User: An exposed phenylalanine, set among loops, marks this site on an acetyltransferase from Pseudomonadota. The design is a 70-residue minibinder.

Target: MSGLLLVGGGGHCRSCIDVIEADARYTIRGVVDRQPAAVADLLGYPLLGDDAMLASLLERERNALVTVGQIKSAEARIRLYSLLKSVDAVLPSIVSPHAYVSKHAGMGEGTVVFHGGIVNARAFIGRNCIVNSRALIEHDAVVGDHSHISTGALVNGSCHIGNGTFVGSGAVVHNGVKIGSGCVIAAGAVVKNDVPDGTLMRGDQ

Starting design: MTRVERELEPFKQFFLEVLRKAEDAGYEVFEGVTAERVERYTLREFLERFSDLFSFSPRFRELLRRFRAQ

The two are predicted to dock like this:
């Protein structure tokens, strides 16, 4: 099996570890974190250093994954993705064996589909995305790069979600809605109308 | 066009549809990647650049293996 380096050692990393272990296509080499002294409990995997070590750690085995979560902003994920690309990392997509991704869909590098996630026919998910546990991406929907569709969120058919957008846990995006880039959609929100770039949406819209 | 090529061509056409739909909505799927540019690639050029978009699919991986073997 090919080795995989994880970049970011927080709670989201532990969730990624569980999916990667279940998928069983990669051996986790260990974790890199920019603040190593603050890292706790990596489920038995080694902490290999900080971001400065990336070039040397990826010299021979180039597979890496961004394992930093996204709640308020995609900035950290985008920065780490760009850093990994600058050192010629290969960022595989990871799909839980308990998820379903249609053979008629597409998804970009570095995207993870967690347990129970569903990506339906002709959906397209960008690069470095989180399709979290039990999230549903319906037919023909498009999700932009660096976006997080959180636990149990439903993106209905033909929706467009921009880059760097967070769709909160259990949110429902109505059919055909366009949500811009850099948005934060609150958990449980119902999005009925298009949402401009940079919007922080609280409940019911 | 070989049978394998006919089975792979729909992946290029799907990606083109995604790019065109995004452009019509005023949104860029990948920086610097336009439907116009991708349309001009041969199937081989497309696969060299974008095959990873479908690498999760065992069927796609099998088709790609057969394509590379011919």
């Amino acid at each position: 099996m090919s080795g995989l380096l994880l970049v970011g050692g927080g709670g989201h990393c532990r969730s990624c570890i569980d999916v990667i272990e279940a998928d069983a296509r990669y051996t986790i080499r260990g974790v890199v974190d920019r603040q190593p002294a603050a890292v706790a409990d990596l489920l038995g995997y080694p902490l290999l250093g900080d971001d400065a070590m990336l070039a040397s750690l990826l010299e021979r085995e180039r597979n890496a994954l961004v394992t930093v979560g996204q709640i308020k902003s995609a900035e950290a994920r985008i920065r780490l993705y760009s850093l990994l690309k600058s050192v010629d990392a290969v960022l595989p997509s990871i799909v839980s064996p308990h998820a379903y991704v249609s053979k008629h869909a597409g998804m970009g590098e570095g995207t993870v589909v967690f347990h129970g996630g569903i990506v339906n026919a002709r959906a397209f998910i960008g690069r470095n995305c989180i399709v979290n546990s039990r999230a549903l991406i319906e037919h023909d929907a498009v999700v932009g790069d660096h976006s997080h569709i959180s636990t149990g969120a439903l993106v209905n058919g033909s929706c467009h979600i921009g880059n760097g957008t967070f769709v909160g846990s259990g949110a429902v995006v109505h059919n055909g809605v366009k949500i811009g880039s850099g948005c934060v959609i609150a958990a449980g929100a119902v999005v009925k109308n298009d949402v401009p770039d940079g919007t922080l949406m609280r409940g019911d819209q | 066009m070989t049978r394998v090529e006919r089975e792979l061509e729909p992946f290029k056409q799907f990606f083109l549809e995604v790019l065109r739909k995004a452009e019509d909505a005023g949104y860029e799927v990948f920086e610097g990647v336009t439907a116009e540019r991708v349309e001009r690639y041969t199937l081989r050029e497309f696969l060299e650049r974008f095959s990873d978009l479908f690498s999760f699919s065992p069927r796609f991986r099998e088709l790609l293996r057969r394509f590379r073997a011919q």

How do they meet?

Expert: The binder's first helix, the loop after it and its third helix gather around that ring, while a later loop lies along target residues Val101 to Met107. Every structure and outcome here reflects a computed view of the interface, with nothing measured in a laboratory.

User: The first round changes binder phenylalanine 15 to tyrosine. What happens?

Expert: The edit is predicted to be tolerated, ranking about level with the start, which stays the best design so far. Either ring rests against target Phe124 from the first helix, so the added hydroxyl appears to matter little.

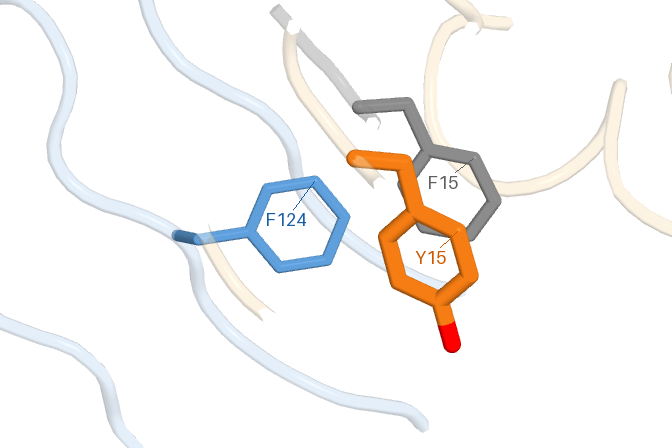
Phenylalanine 15 to tyrosine beside target Phe124, with the old side chain gray, the new one orange and the target blue. The close-ups each come from a single predicted structure, whose polar contacts are dashed; a bond that most other predictions lack is treated as absent in the text.

User: What about phenylalanine 14 to lysine?

Expert: Predicted affinity falls sharply. Phe14, in the first helix, lies against target Ala105, Arg122 and Phe124; with lysine, the binder cannot be placed reliably. Losing the ring and bringing a positive charge near Arg122 may both contribute.

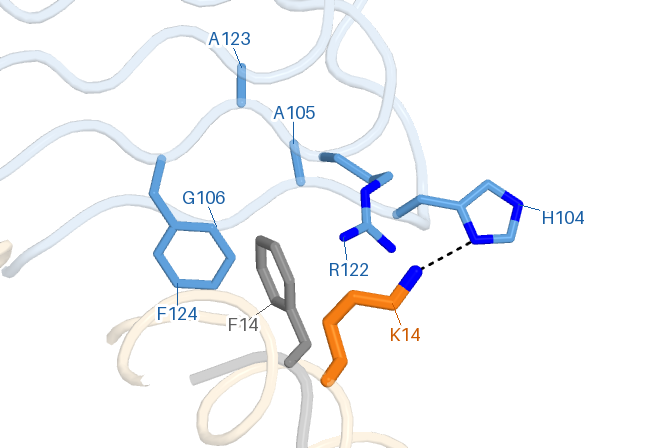
Phenylalanine 14 to lysine, with target Ala105, Arg122 and Phe124.

User: And tyrosine 27 to phenylalanine?

Expert: It ranks higher and becomes the best design so far. In the loop after the first helix, tyrosine only grazes target Gly162, whereas phenylalanine settles against Val142, His160, Ile161 and Gly162. Without a hydroxyl needing water or a polar partner, the ring can probably sit closer to this surface.

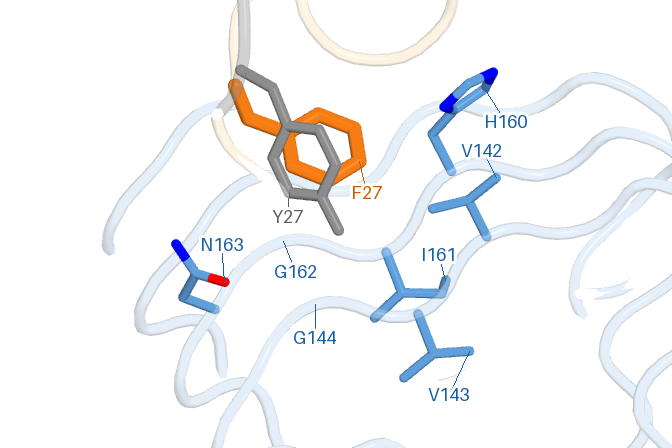
Tyrosine 27 to phenylalanine, with target Val142, His160, Ile161 and Gly162.

User: How does serine 57 to asparagine fare?

Expert: Predicted affinity rises greatly, and the edit is carried forward. Ser57, in the loop after the third helix, has no lasting partner, but asparagine hydrogen-bonds to the backbone of target Lys103, plausibly thanks to its longer reach. Elsewhere, binder Lys21 gains a salt bridge with target Asp140.

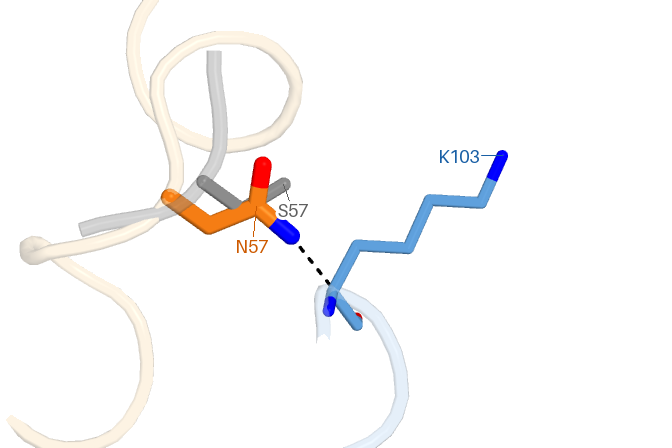
Serine 57 to asparagine beside target Lys103.

User: What does phenylalanine 54 to methionine do?

Expert: It scores far below the best design so far. The ring, on the third helix, covers target Gly106, while methionine turns to Phe124. Binder Val29 and Phe30 shift their contacts, and Asp52 loses a hydrogen bond to target Glu109. Glycine leaves the backbone exposed, which likely suits a flat ring better than a flexible chain.

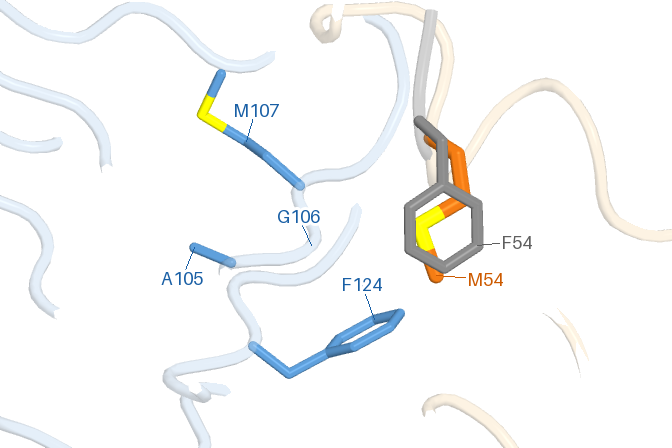
Phenylalanine 54 to methionine, with target Gly106 and Phe124.

User: And phenylalanine 15 to glutamine?

Expert: This is predicted to be severely damaging. Phe15 leans on target Phe124, and the glutamine variant has no dependable bound arrangement. Since tyrosine is tolerated here, an aromatic face seems to provide something a polar amide cannot.

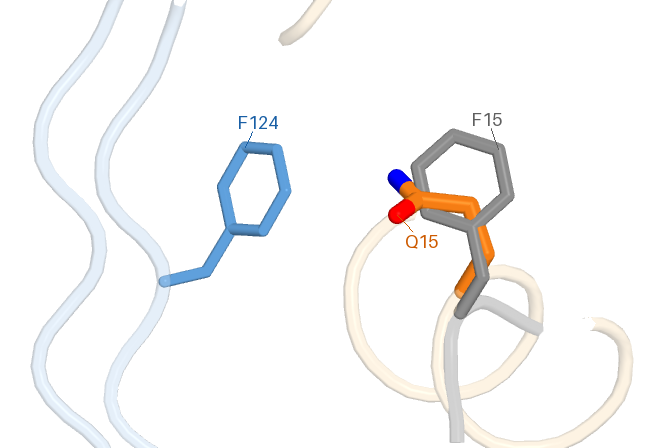
Phenylalanine 15 to glutamine beside target Phe124.

User: The next round changes aspartate 52 to leucine. How does it rank?

Expert: It ranks lower, so aspartate stays. In the best design so far, this third-helix residue forms a salt bridge with target Arg127 and hydrogen-bonds to the backbone of Glu109, despite their shared negative charge. Leucine merely brushes Val90, Leu91, Met107 and Glu109, and binder Lys21 loses its salt bridge too. Those losses apparently outweigh any relief from repulsion.

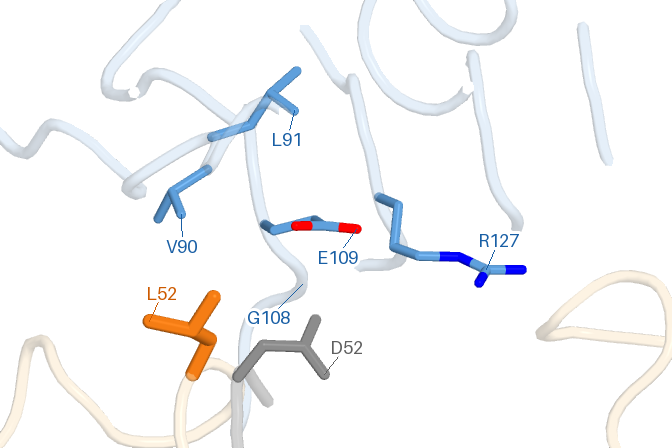
Aspartate 52 to leucine, with target Val90, Leu91, Glu109 and Arg127.

User: What about phenylalanine 15 to tryptophan, glutamate 17 to glycine and phenylalanine 54 to leucine together?

Expert: The combination is expected to reduce affinity greatly, and it yields no trustworthy placement. Beforehand, Phe15 meets target Phe124, Glu17 pairs with Arg122, and Phe54 covers Gly106. Tryptophan could crowd its neighbours, glycine removes a charge and may loosen the first helix, and leucine lacks a flat face, but their effects cannot be separated.

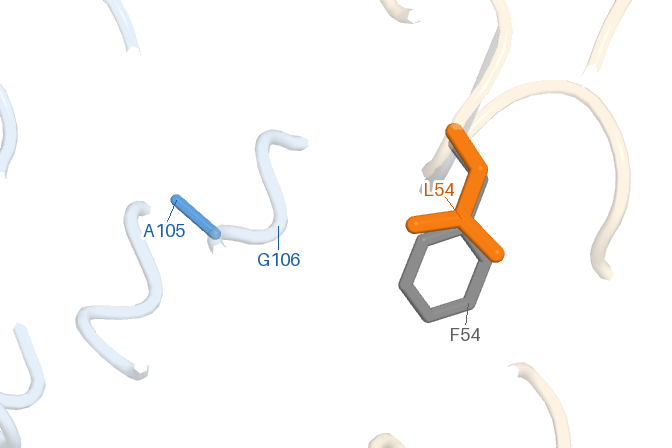
Phenylalanine 54 to leucine, with target Ala105 and Gly106.

User: And lysine 21 to arginine, phenylalanine 30 to leucine and phenylalanine 56 to histidine?

Expert: This set scores far above the best design so far, and all three edits are kept. In the first helix, Arg21 replaces lysine's salt bridge to target Asp140 with packing and a hydrogen bond to that residue's backbone. In the following loop, Leu30 still touches target Phe124 and Arg127, exchanging Asp145 for Gly126. In the later loop, His56 keeps phenylalanine's contacts with target Val101 and Gly106, gives up packing against Ala105 and Met107, and hydrogen-bonds to the backbone of Ser102 and Ala105.

Binder Val29 also gains a backbone pairing with target Asp145, while binder Asp52 loses its bonds to Glu109 and Arg127. Satisfying exposed loop backbone may explain the gain, though no edit can be credited alone.

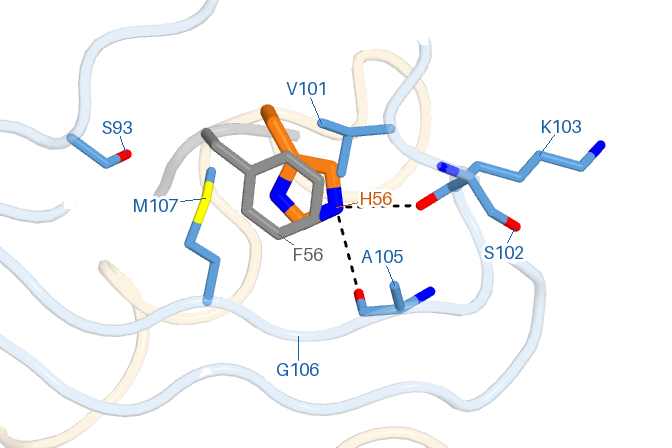
Phenylalanine 56 to histidine, with target Val101, Ser102, Ala105 and Gly106.

User: What comes of alanine 25 to asparagine, glutamate 31 to serine and histidine 56 to tryptophan?

Expert: Predicted affinity falls steeply. Asn25, in the first helix, adds a hydrogen bond to target Lys178. However, loop residue Glu31 bonds to target Arg127, Asp145 and Asn163, whereas serine hardly reaches Asp145. Trp56 still lies against the target but lacks histidine's backbone bonds, and binder Val29 loses its pairing. The thinner hydrogen-bond network is a plausible cause, with the blame undivided among the edits.

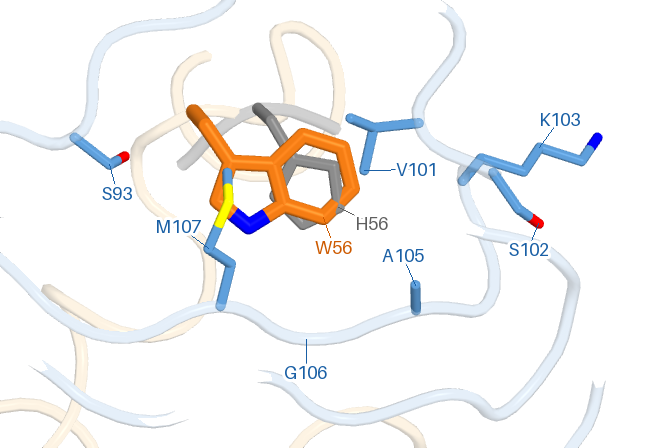
Histidine 56 to tryptophan, with target Val101, Ser102, Ala105 and Met107.

User: How about phenylalanine 15 to valine, arginine 21 to lysine and leucine 30 to glutamate?

Expert: Together they rank much lower. Val15 no longer holds target Phe124, Lys21 only skims Asp140 and its neighbours, and Glu30 keeps none of leucine's contacts. Binder Asp52 regains its bonds, evidently without compensating. Stripping nonpolar cover from Phe124 may be responsible, although this round isolates no edit.

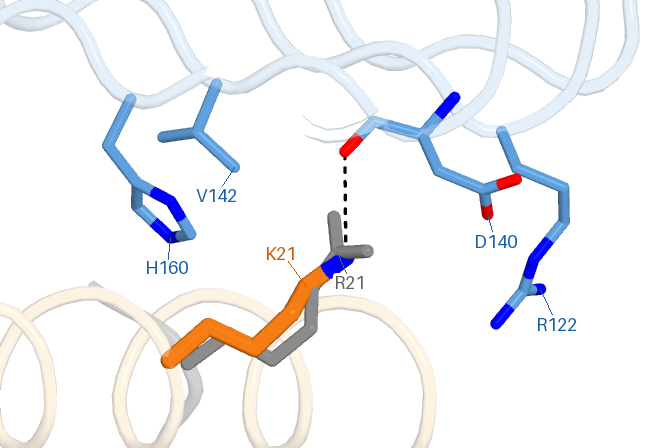
Arginine 21 to lysine, with target Asp140, Val142 and His160.

User: And phenylalanine 54 to serine?

Expert: Serine is predicted to be very damaging. It gives up the ring's contact with target Gly106 and scarcely meets Met107. Farther away, binder Phe27 shifts and Val29 loses its backbone pairing. As with methionine, the changes spread, suggesting that this ring helps seat the whole binder.

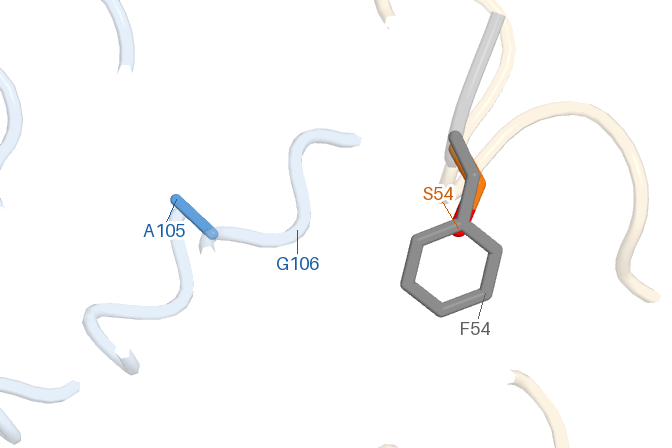
Phenylalanine 54 to serine, with target Ala105 and Gly106.

User: What does leucine 53 to tyrosine give?

Expert: A large drop in predicted affinity. Tyrosine retains this third-helix position's backbone bond with target Met107 and its contact with Phe124, adding packing against Met107, Gly108 and Arg127 and a hydrogen bond to Arg127. These local gains do not explain the result. The bulkier residue may tilt the binder, since its Ala25 and Phe27 both lose contacts.

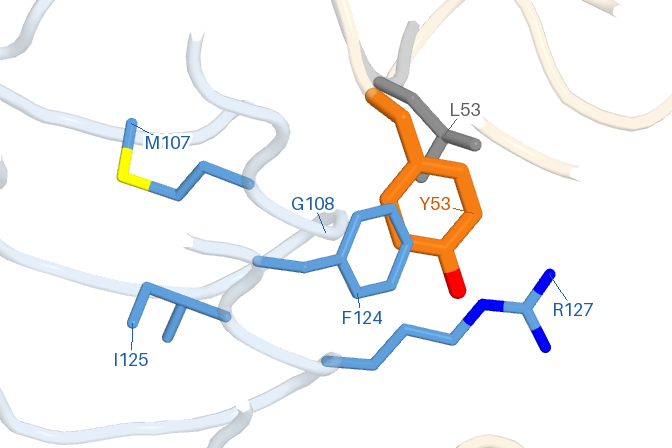
Leucine 53 to tyrosine, with target Met107, Gly108, Phe124 and Arg127.

User: And serine 55 to lysine?

Expert: The ranking is essentially unchanged, and the best design so far keeps serine. This loop residue only brushes target Ser93, and lysine finds no stable partner, so the position probably faces mostly solvent.

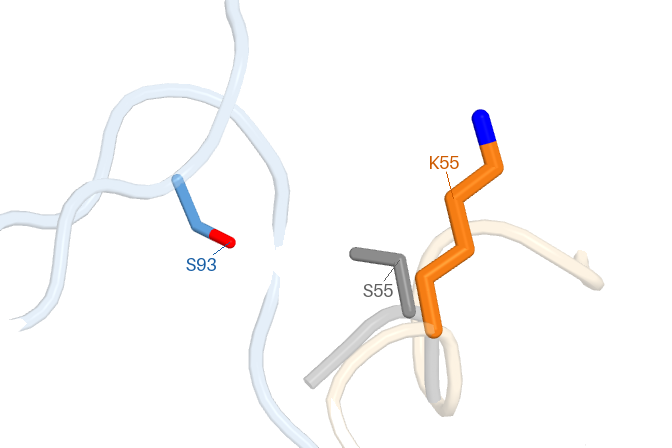
Serine 55 to lysine beside target Ser93.

User: How does alanine 25 to tryptophan fare?

Expert: It is expected to reduce affinity and is not kept. Alanine fits against target His160 and Lys178; tryptophan extends to Ile179 and Gly180 as well. Meanwhile binder Phe27 loses target Val142 and Ile161, and binder Arg21 stops packing against Asp140, so the large ring seems to displace its neighbours.

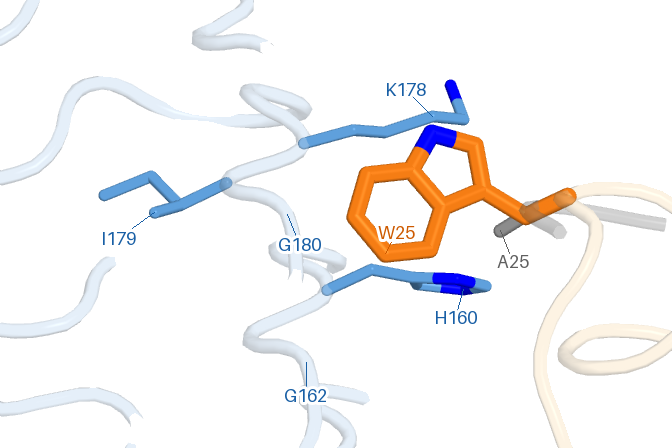
Alanine 25 to tryptophan, with target His160, Lys178, Ile179 and Gly180.

User: Which design is best overall?

Expert: The one combining tyrosine 27 to phenylalanine, serine 57 to asparagine, lysine 21 to arginine, phenylalanine 30 to leucine and phenylalanine 56 to histidine. It ranks far higher than the start, and its interface is predicted with confidence.

Final design: MTRVERELEPFKQFFLEVLRRAEDAGFEVLEGVTAERVERYTLREFLERFSDLFSHNPRFRELLRRFRAQ

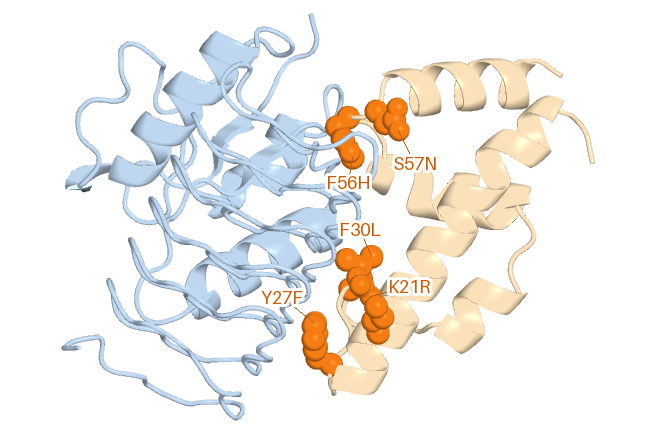
The whole final complex, with the target pale blue, the binder pale orange and side chains that differ from the start as orange spheres.

User: What does this target want from a binder?

Expert: The predictions favor a nonpolar collar around target Phe124, made by binder Phe14, Phe15, Val18, Val29, Leu30 and Leu53, with tyrosine acceptable at position 15. They also favor phenylalanine at 54 over target Gly106, and at 27 against the patch around target Val142 and Gly162.

Around that core, they favor hydrogen bonds to the target's loop backbone, from binder Asn57 and, with evidence only from combined edits, Arg21 and His56. The binder's own backbone at Glu28, Val29 and Glu31 adds further bonds, and Glu17 pairs with target Arg122.

They disfavor lysine at binder position 14, glutamine at 15, leucine at 52, non-aromatic replacements at 54, and large rings at 25 or 53, where new local contacts come with losses elsewhere.